Designing an antibody Fv against a Paenibacillus LytTR-type domain

A surface that mixes charged side chains, exposed backbone and small hydrophobic patches poses a chemical problem: a binder must cover the nonpolar parts while replacing the water it strips from the polar ones. The target here, an HTH LytTR-type domain-containing protein from Paenibacillus, offered such a surface across its strands and loops. All structures and binding outcomes described here were computed, not measured.

Target sequence: MDIPVVDLKTGTPKVIQSKHVIFFESKEGDTIIHTRTAEYRPAYALRDFAPILLPEGFETLEKSNLTNMTEVMDYDSSSKKAFFDKSRKGKHVNVSRRNKEKLEGI

Starting heavy and light variable domains: VH: EVQLVQSGAEVKKPGESLKISCKGSGYTFTDYNIGWVRQMPGKGLEWMGIIDPGDSETRYSPSFQGQVTISADKSITTAYLQWSSLKASDTAMYYCARLANDLSFAYWGQGTLVTVSS VL: DIVMTQTPLSSPVTLGQPASISCRSSQSLLSVIGINFLSWLQQRPGQPPRLLIYDASKRHSGVPDRFSGSGAGTDFTLKISRVEAEDVGVYYCMQSLQGTYTFGGGTKVEIK

Co-folded model of the target and the binder:
């Protein structure tokens, strides 16, 4: 789906596609949208988008995030972090104990 | 909690250099842009420029391009505003401000008064 | 360059009465995604500015609901439904289109 956003680095309004989103997080009480290369704020409240995103393969891995499971590339069980690259140097999300089974096969 | 703490007031003469600071705490310093705002005595607010402390990319208001240098040192979570040669017209209050996620200036330093006189 | 014009320059108001401040931009602040890139700031005497309103109409966290923003495109209004003594100060609109910033000239609110 198309998501209207504002780029947090540049202030530029744009439309991104949900398939390029790697995760959503809560930061300072606001929703932040991550792609591999950029961070965005949504134009509208995300509670209106969340029900639409779950069928696209998004899952909660910890209460403060909504993660695109099709974009997860690696899981480090010792740090309990899911990564969107193989290097473990890039963006990541925390994985709660109750959600670790969602990472099986990765 | 997010805090921006600025360096103390400065009294300078024309032609002198100056570097004032803005130390951020209570958040991840490289996640948010910091802007500088001038307020001349009895006047309104003027945006001077903004820095992304993650990569030091800066943008300046056209009125201040070439007049000041904005920089950051992420190792000590500090942004800077500096002049190579002060003028009497640089006498003003200078604020640093951090962007919030709504891309507005939600967090402000206490201000640094700079006085430039003979 | 976007020019921001505020009216009035000064707004003396009886305590408990409403105040209304206008801001006009030389260009539309309505983005292609439907957001108006307009904020309102309050500066109390001797204090740094404080964010009140972003996206033309959204209150920042901790801002009392007597402050409201409205408008779109080039014309915007800040309203204070009942002015309190602590509301004395100068109010600025600010545009933030495409990561550049311009303040209006300010409107002084004072108790008469």
């Amino acid at each position: 789906m198309d998501i209207p956003v504002v780029d947090l680095k540049t202030g530029t309004p744009k439309v991104i596609q949900s398939k390029h989103v790697i995760f959503f997080e809560s930061k300072e009480g606001d929703t932040i949208i991550h792609t591999r290369t950029a961070e965005y704020r949504p134009a509208y409240a995300l509670r209106d988008f969340a029900p639409i995103l779950l069928p696209e393969g998004f899952e909660t891995l910890e209460k403060s995030n909504l993660t695109n499971m099709t974009e997860v590339m690696d899981y480090d069980s010792s740090s309990k972090k899911a990564f969107f690259d193989k290097s473990r140097k890039g963006k990541h999300v925390n994985v709660s104990r109750r959600n670790k089974e969602k990472l099986e096969g990765i | 909690e997010v805090q921006l703490v600025q360096s103390g007031a400065e009294v300078k003469k024309p032609g002198e250099s100056l570097k004032i600071s803005c130390k951020g705490s209570g958040y991840t310093f490289t996640d948010y842009n910091i802007g500088w705002v001038r307020q001349m005595p009895g006047k309104g607010l003027e945006w001077m420029g903004i820095i992304d402390p993650g990569d030091s990319e800066t943008r300046y208001s056209p009125s201040f391009q070439g007049q000041v240098t904005i920089s950051a040192d992420k190792s000590i979570t500090t942004a800077y505003l500096q002049w190579s040669s002060l003028k009497a017209s640089d006498t003003a209050m200078y604020y640093c401000a951090r962007l919030a996620n709504d891309l507005s200036f939600a967090y402000w330093g206490q201000g640094t008064l700079v006085t430039v006189s003979s | 360059d976007i020019v921001m014009t505020q009216t009035p320059l000064s707004s003396p108001v009886t305590l408990g009465q409403p105040a209304s401040i206008s801001c006009r931009s030389s260009q539309s602040l309505l983005s292609v995604i439907g957001i108006n890139f307009l904020s309102w700031l309050q500066q109390r005497p001797g204090q740094p500015p404080r964010l009140l309103i972003y996206d033309a109409s959204k209150r920042h966290s901790g801002v009392p609901d007597r402050f409201s923003g409205s408008g779109a495109g080039t014309d915007f209004t800040l309203k204070i439904s009942r002015v309190e003594a602590e509301d004395v100060g100068v109010y600025y609109c600010m545009q933030s289109l495409q990561g550049t910033y311009t303040f209006g000239g300010g409107t002084k609110v004072e108790i008469k």

Residues were numbered sequentially along each chain. At the start, the heavy chain formed salt bridges with target K9, K27 and E28, while light CDR-L1 lay against target P4, V5, V6 and P13. Each round applied one or two substitutions to the incumbent, the best design so far.

Round 1. Light Q98G removed a CDR-L3 side chain that grazed target T10 and G11. The variant was predicted to bind worse and was dropped. No reliable pose emerged, so contacts could not explain the loss, though glycine may have made the loop too flexible.

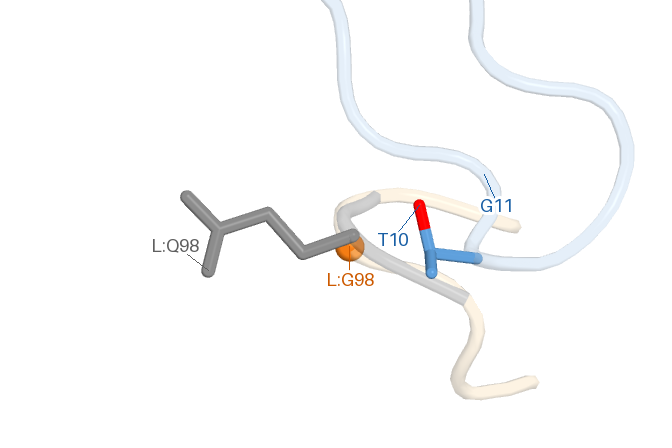
Light Q98G is shown near target T10 and G11, with the old side chain gray, the new residue orange and target residues blue. Here and below, any dashes link polar atoms that lie close in one sampled model; only those that persist from model to model count as bonds in the text.

Round 2. Heavy D102E lengthened a CDR-H3 residue whose backbone hydrogen-bonded to target R41, and light I35Q replaced a CDR-L1 residue resting on target A43. Computed binding went down sharply, and the incumbent stayed. The complex could not be modelled with confidence, and neither substitution could be blamed alone.

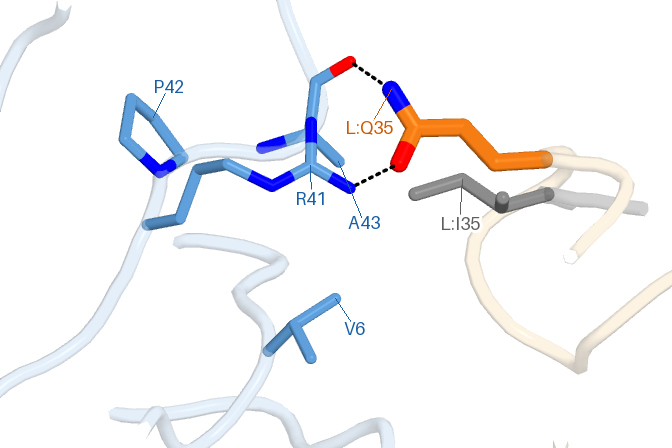
Light I35Q is shown with target V6, R41, P42 and A43.

Round 3. Heavy D102T changed the same aspartate, with its backbone bond to target R41, to a neutral, branched residue. Predicted affinity was higher, and this design became the incumbent. Threonine only brushed target D30 and R41, so the gain may have come from removing a negative charge near D30.

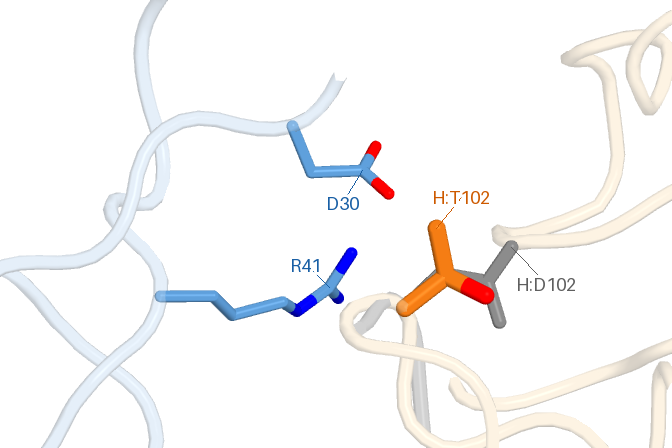
Heavy D102T is shown with target D30 and R41.

Round 4. Light I35E put a carboxylate where isoleucine had leaned on target A43. The variant was inferior by the score and was discarded. Glutamate scarcely reached target R41. Heavy D55 and E57 gained salt bridges to target K9, but light S31 and I33 lost target P13, and I33 also lost P4. The charge probably unsettled CDR-L1 on its nonpolar patch.

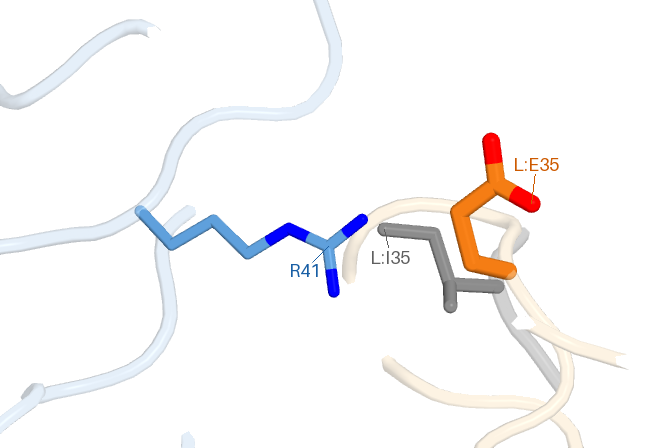
Light I35E is shown near target R41, with the old binder laid onto the new pose.

Round 5. Light Q98D revisited the glutamine at the fringe of target T10 and G11. Computed binding was essentially unchanged, so the incumbent stood. Aspartate made only glancing contact along target T10 to P13. Taken with round 1, this suggested that having a side chain here mattered more than its charge.

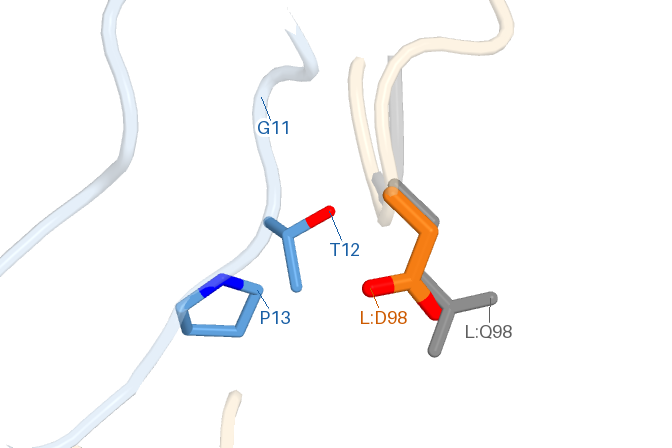
Light Q98D is shown with target G11, T12 and P13.

Round 6. Light I35V trimmed one carbon from the side chain lying against target A43. Predicted affinity was about the same, and isoleucine was retained. Valine still reached A43, apparently preserving the nonpolar character that glutamate had lacked.

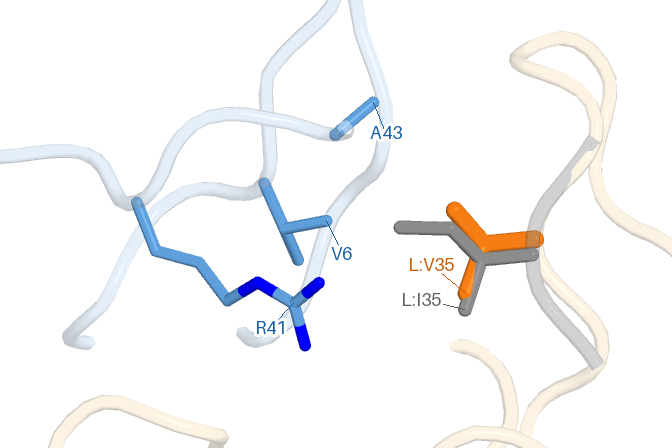
Light I35V is shown with target V6, R41 and A43.

Round 7. Light V32I enlarged a CDR-L1 residue that sat against target P13. The variant was roughly level with the incumbent by the score and was not adopted. Isoleucine met the same proline and found no new partner.

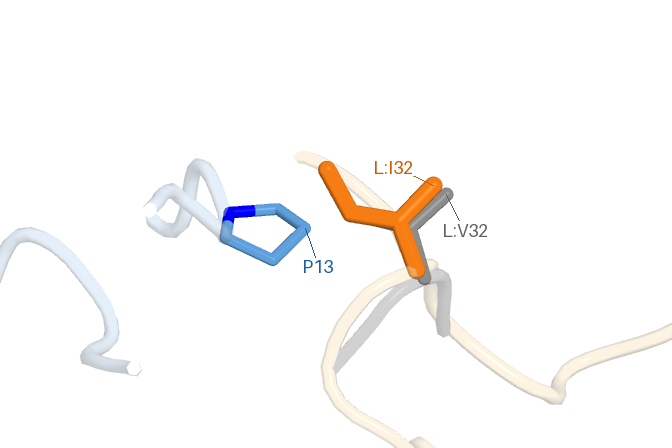
Light V32I is shown with target P13.

Round 8. Light V32I was paired with light F37M; the valine had contacted target P13, and the phenylalanine target V6 and P13. The pair was predicted to bind better, and both were carried forward. M37 had no stable target contact, but light I32 reached target P13 and K14, and light I33 traded target P13 for V6. Light G99 gained a backbone-to-backbone hydrogen bond with target G11, and heavy R59 met target T10. Since V32I alone had been neutral, removing the ring probably let the loops settle differently, with or without help from I32.

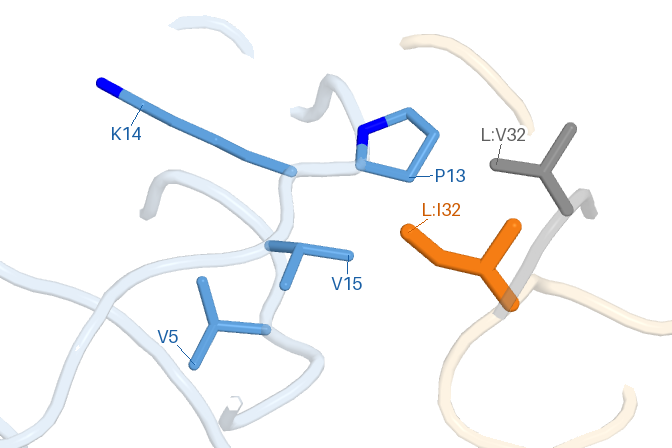
Light V32I is shown with target V5, P13, K14 and V15.

Round 9. Heavy D31N neutralized the CDR-H1 aspartate that formed a salt bridge with target K27. Predicted affinity was much lower, and the aspartate stayed. Asparagine merely skimmed target K9 and K27, and neighboring heavy Y32 lost its packing against target K27 and E28. Because the two side chains are similar in size, the missing charge was the likely cause.

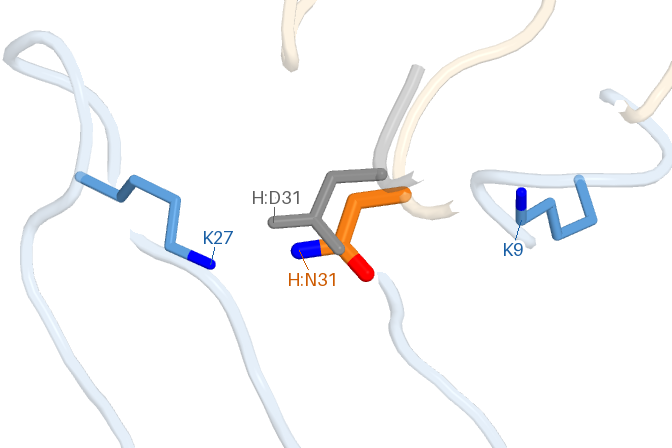
Heavy D31N is shown with target K9 and K27.

Round 10. Heavy N33Y replaced a CDR-H1 amide that hydrogen-bonded to the backbone of target K9. The design was far inferior by the score and was set aside. It gave no dependable pose; plausibly the ring could not fit where a short side chain had approached the target backbone.

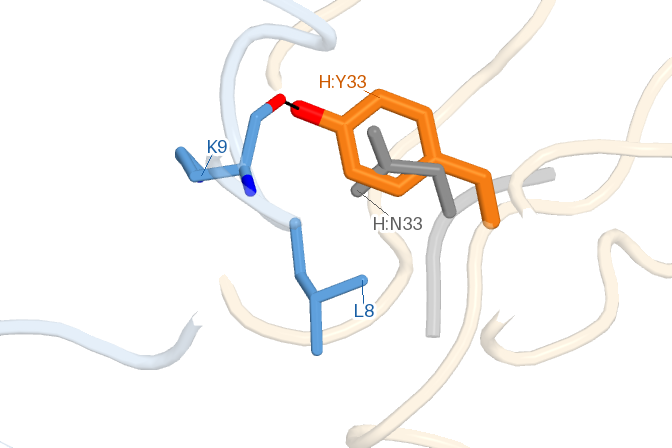
Heavy N33Y is shown with target L8 and K9.

Round 11. Heavy N101H altered a CDR-H3 residue that hydrogen-bonded to the backbone of target K27 and lay against target D30 and I32. Computed binding went down steeply, leaving the incumbent in place. Histidine kept those contacts and added target L8 and E28, but heavy Y32 came away from target K27 and E28. The ring may have made its extra contacts at the expense of better ones nearby.

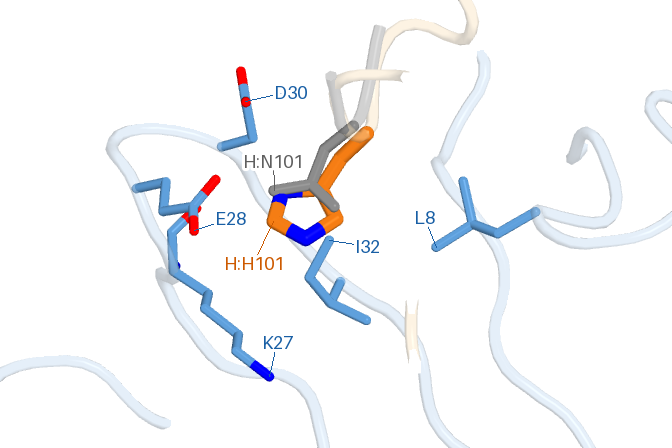
Heavy N101H is shown with target L8, K27, E28, D30 and I32.

Round 12. Heavy N101R changed that same asparagine beside target K27, D30 and I32, while light I33V shortened a residue covering target P4, V5 and V6. The pair was predicted to bind far worse and was dropped. No trustworthy pose was obtained. Crowding by arginine would fit the histidine result, but the valine's share was unknown.

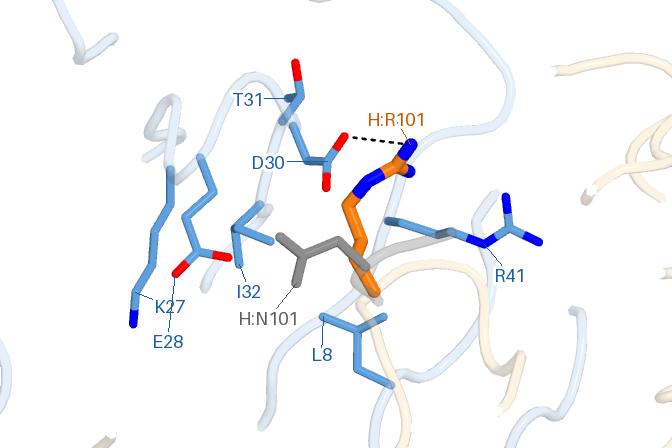
Heavy N101R is shown with target residues including K27, E28, D30 and I32.

Round 13. Light I32E placed a charge where isoleucine met target P13 and K14, and light G99H replaced the CDR-L3 glycine bonded to the backbone of target G11. Predicted affinity was far lower, and neither was kept. Histidine hydrogen-bonded to the backbone of target T10 and G11, but glutamate hardly touched P13, and heavy R59 lost target K9 and T10. Lost nonpolar packing, added bulk or both could have been responsible.

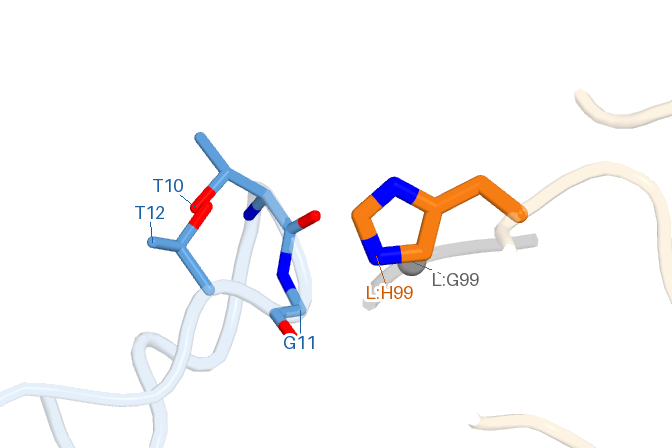
Light G99H is shown with target T10, G11 and T12.

Round 14. Heavy Y32F removed the hydroxyl from the CDR-H1 ring lying against target K27 and E28. Computed binding went down, and tyrosine stayed. Phenylalanine kept both partners, so the contacts did not explain the result. The hydroxyl may simply have suited these charged surroundings.

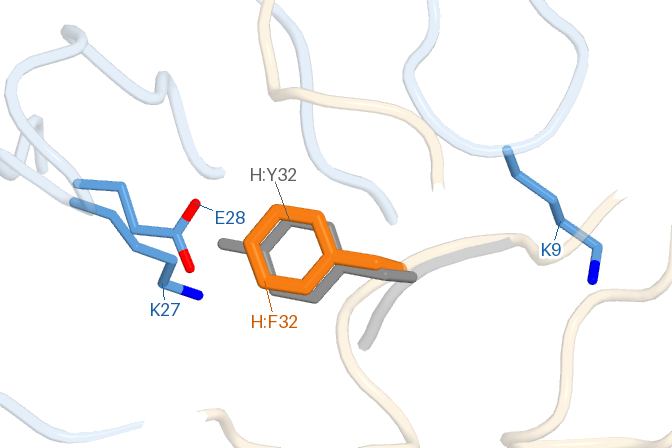
Heavy Y32F is shown with target K9, K27 and E28.

Round 15. Light N36D added a charge at a CDR-L1 position with no lasting target contact. The variant was superior by the score and became the incumbent. Aspartate also stayed clear of the target, but light I33 gained target R41 and P42 as light I35 left A43. The benefit was probably indirect, through loop shape or longer-range electrostatics.

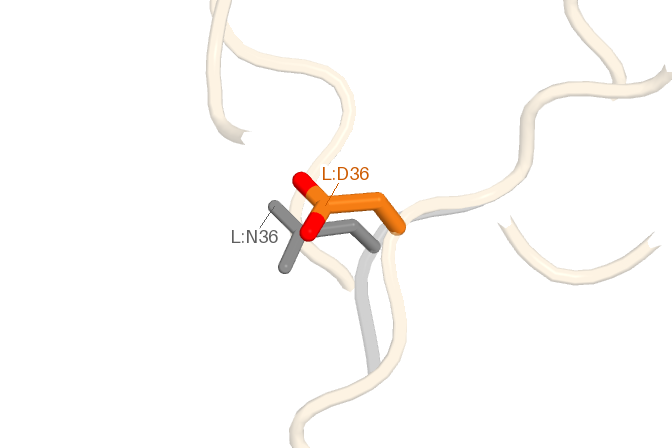
Light N36D is shown, with no target residue close enough to draw.

Round 16. Heavy Y27R exchanged a CDR-H1 ring that grazed target E28 for a positive side chain. The variant was predicted to bind much worse and was rejected. Arginine found no stable target partner. Heavy D55 and E57 gained salt bridges to target K9, but heavy T30 lost its backbone bond to K9 and heavy T102 its packing against target R41. The tyrosine may have been supporting the shape of CDR-H1.

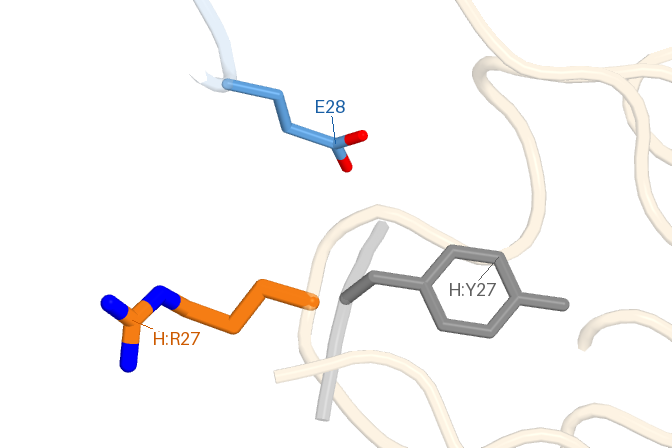
Heavy Y27R is shown with target E28.

The best design came from round 15 and carried heavy D102T with light V32I, N36D and F37M. It was predicted to bind far better than the start, with moderate confidence in the modelled interface.

Final sequences: VH: EVQLVQSGAEVKKPGESLKISCKGSGYTFTDYNIGWVRQMPGKGLEWMGIIDPGDSETRYSPSFQGQVTISADKSITTAYLQWSSLKASDTAMYYCARLANTLSFAYWGQGTLVTVSS VL: DIVMTQTPLSSPVTLGQPASISCRSSQSLLSIIGIDMLSWLQQRPGQPPRLLIYDASKRHSGVPDRFSGSGAGTDFTLKISRVEAEDVGVYYCMQSLQGTYTFGGGTKVEIK

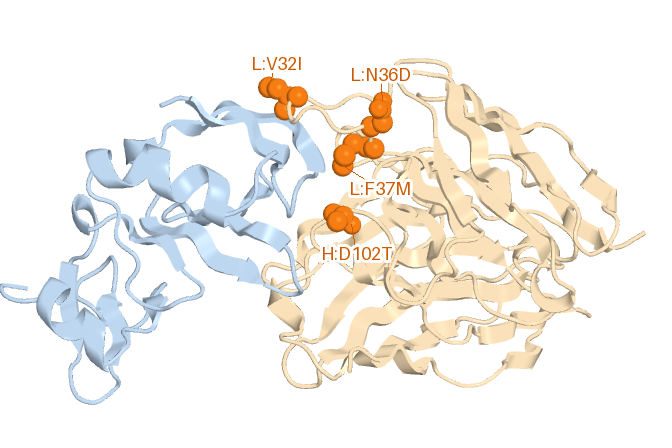
The final complex is shown with the target pale blue, the binder pale orange and the side chains that differ from the start as orange spheres.

On the heavy chain, the predictions favored closely fitted polar residues: an acid at 31 for target K27, tyrosine at 32 against target K27 and E28, and small amides at 33 and 101 for the backbone of target K9 and K27. Neutral threonine was preferred to aspartate at 102, near target D30 and R41. The final model also held contacts whose binder residues were never varied, including salt bridges from heavy D52 to target K9, heavy R98 to target E28 and light D55 to target R41, and packing of heavy L103 against target V6 and L8.

On the light chain, the predictions favored branched hydrophobic residues at 32 and 33 over target P4, V5, V6 and P13, backed by aspartate at 36 and methionine at 37, with glycine at 99 bonded to target G11. They argued against an acid at light 35, glycine at light 98, arginine at heavy 27 and extra bulk at heavy 33 or 101. Added contacts, even salt bridges, did not by themselves mean higher predicted affinity.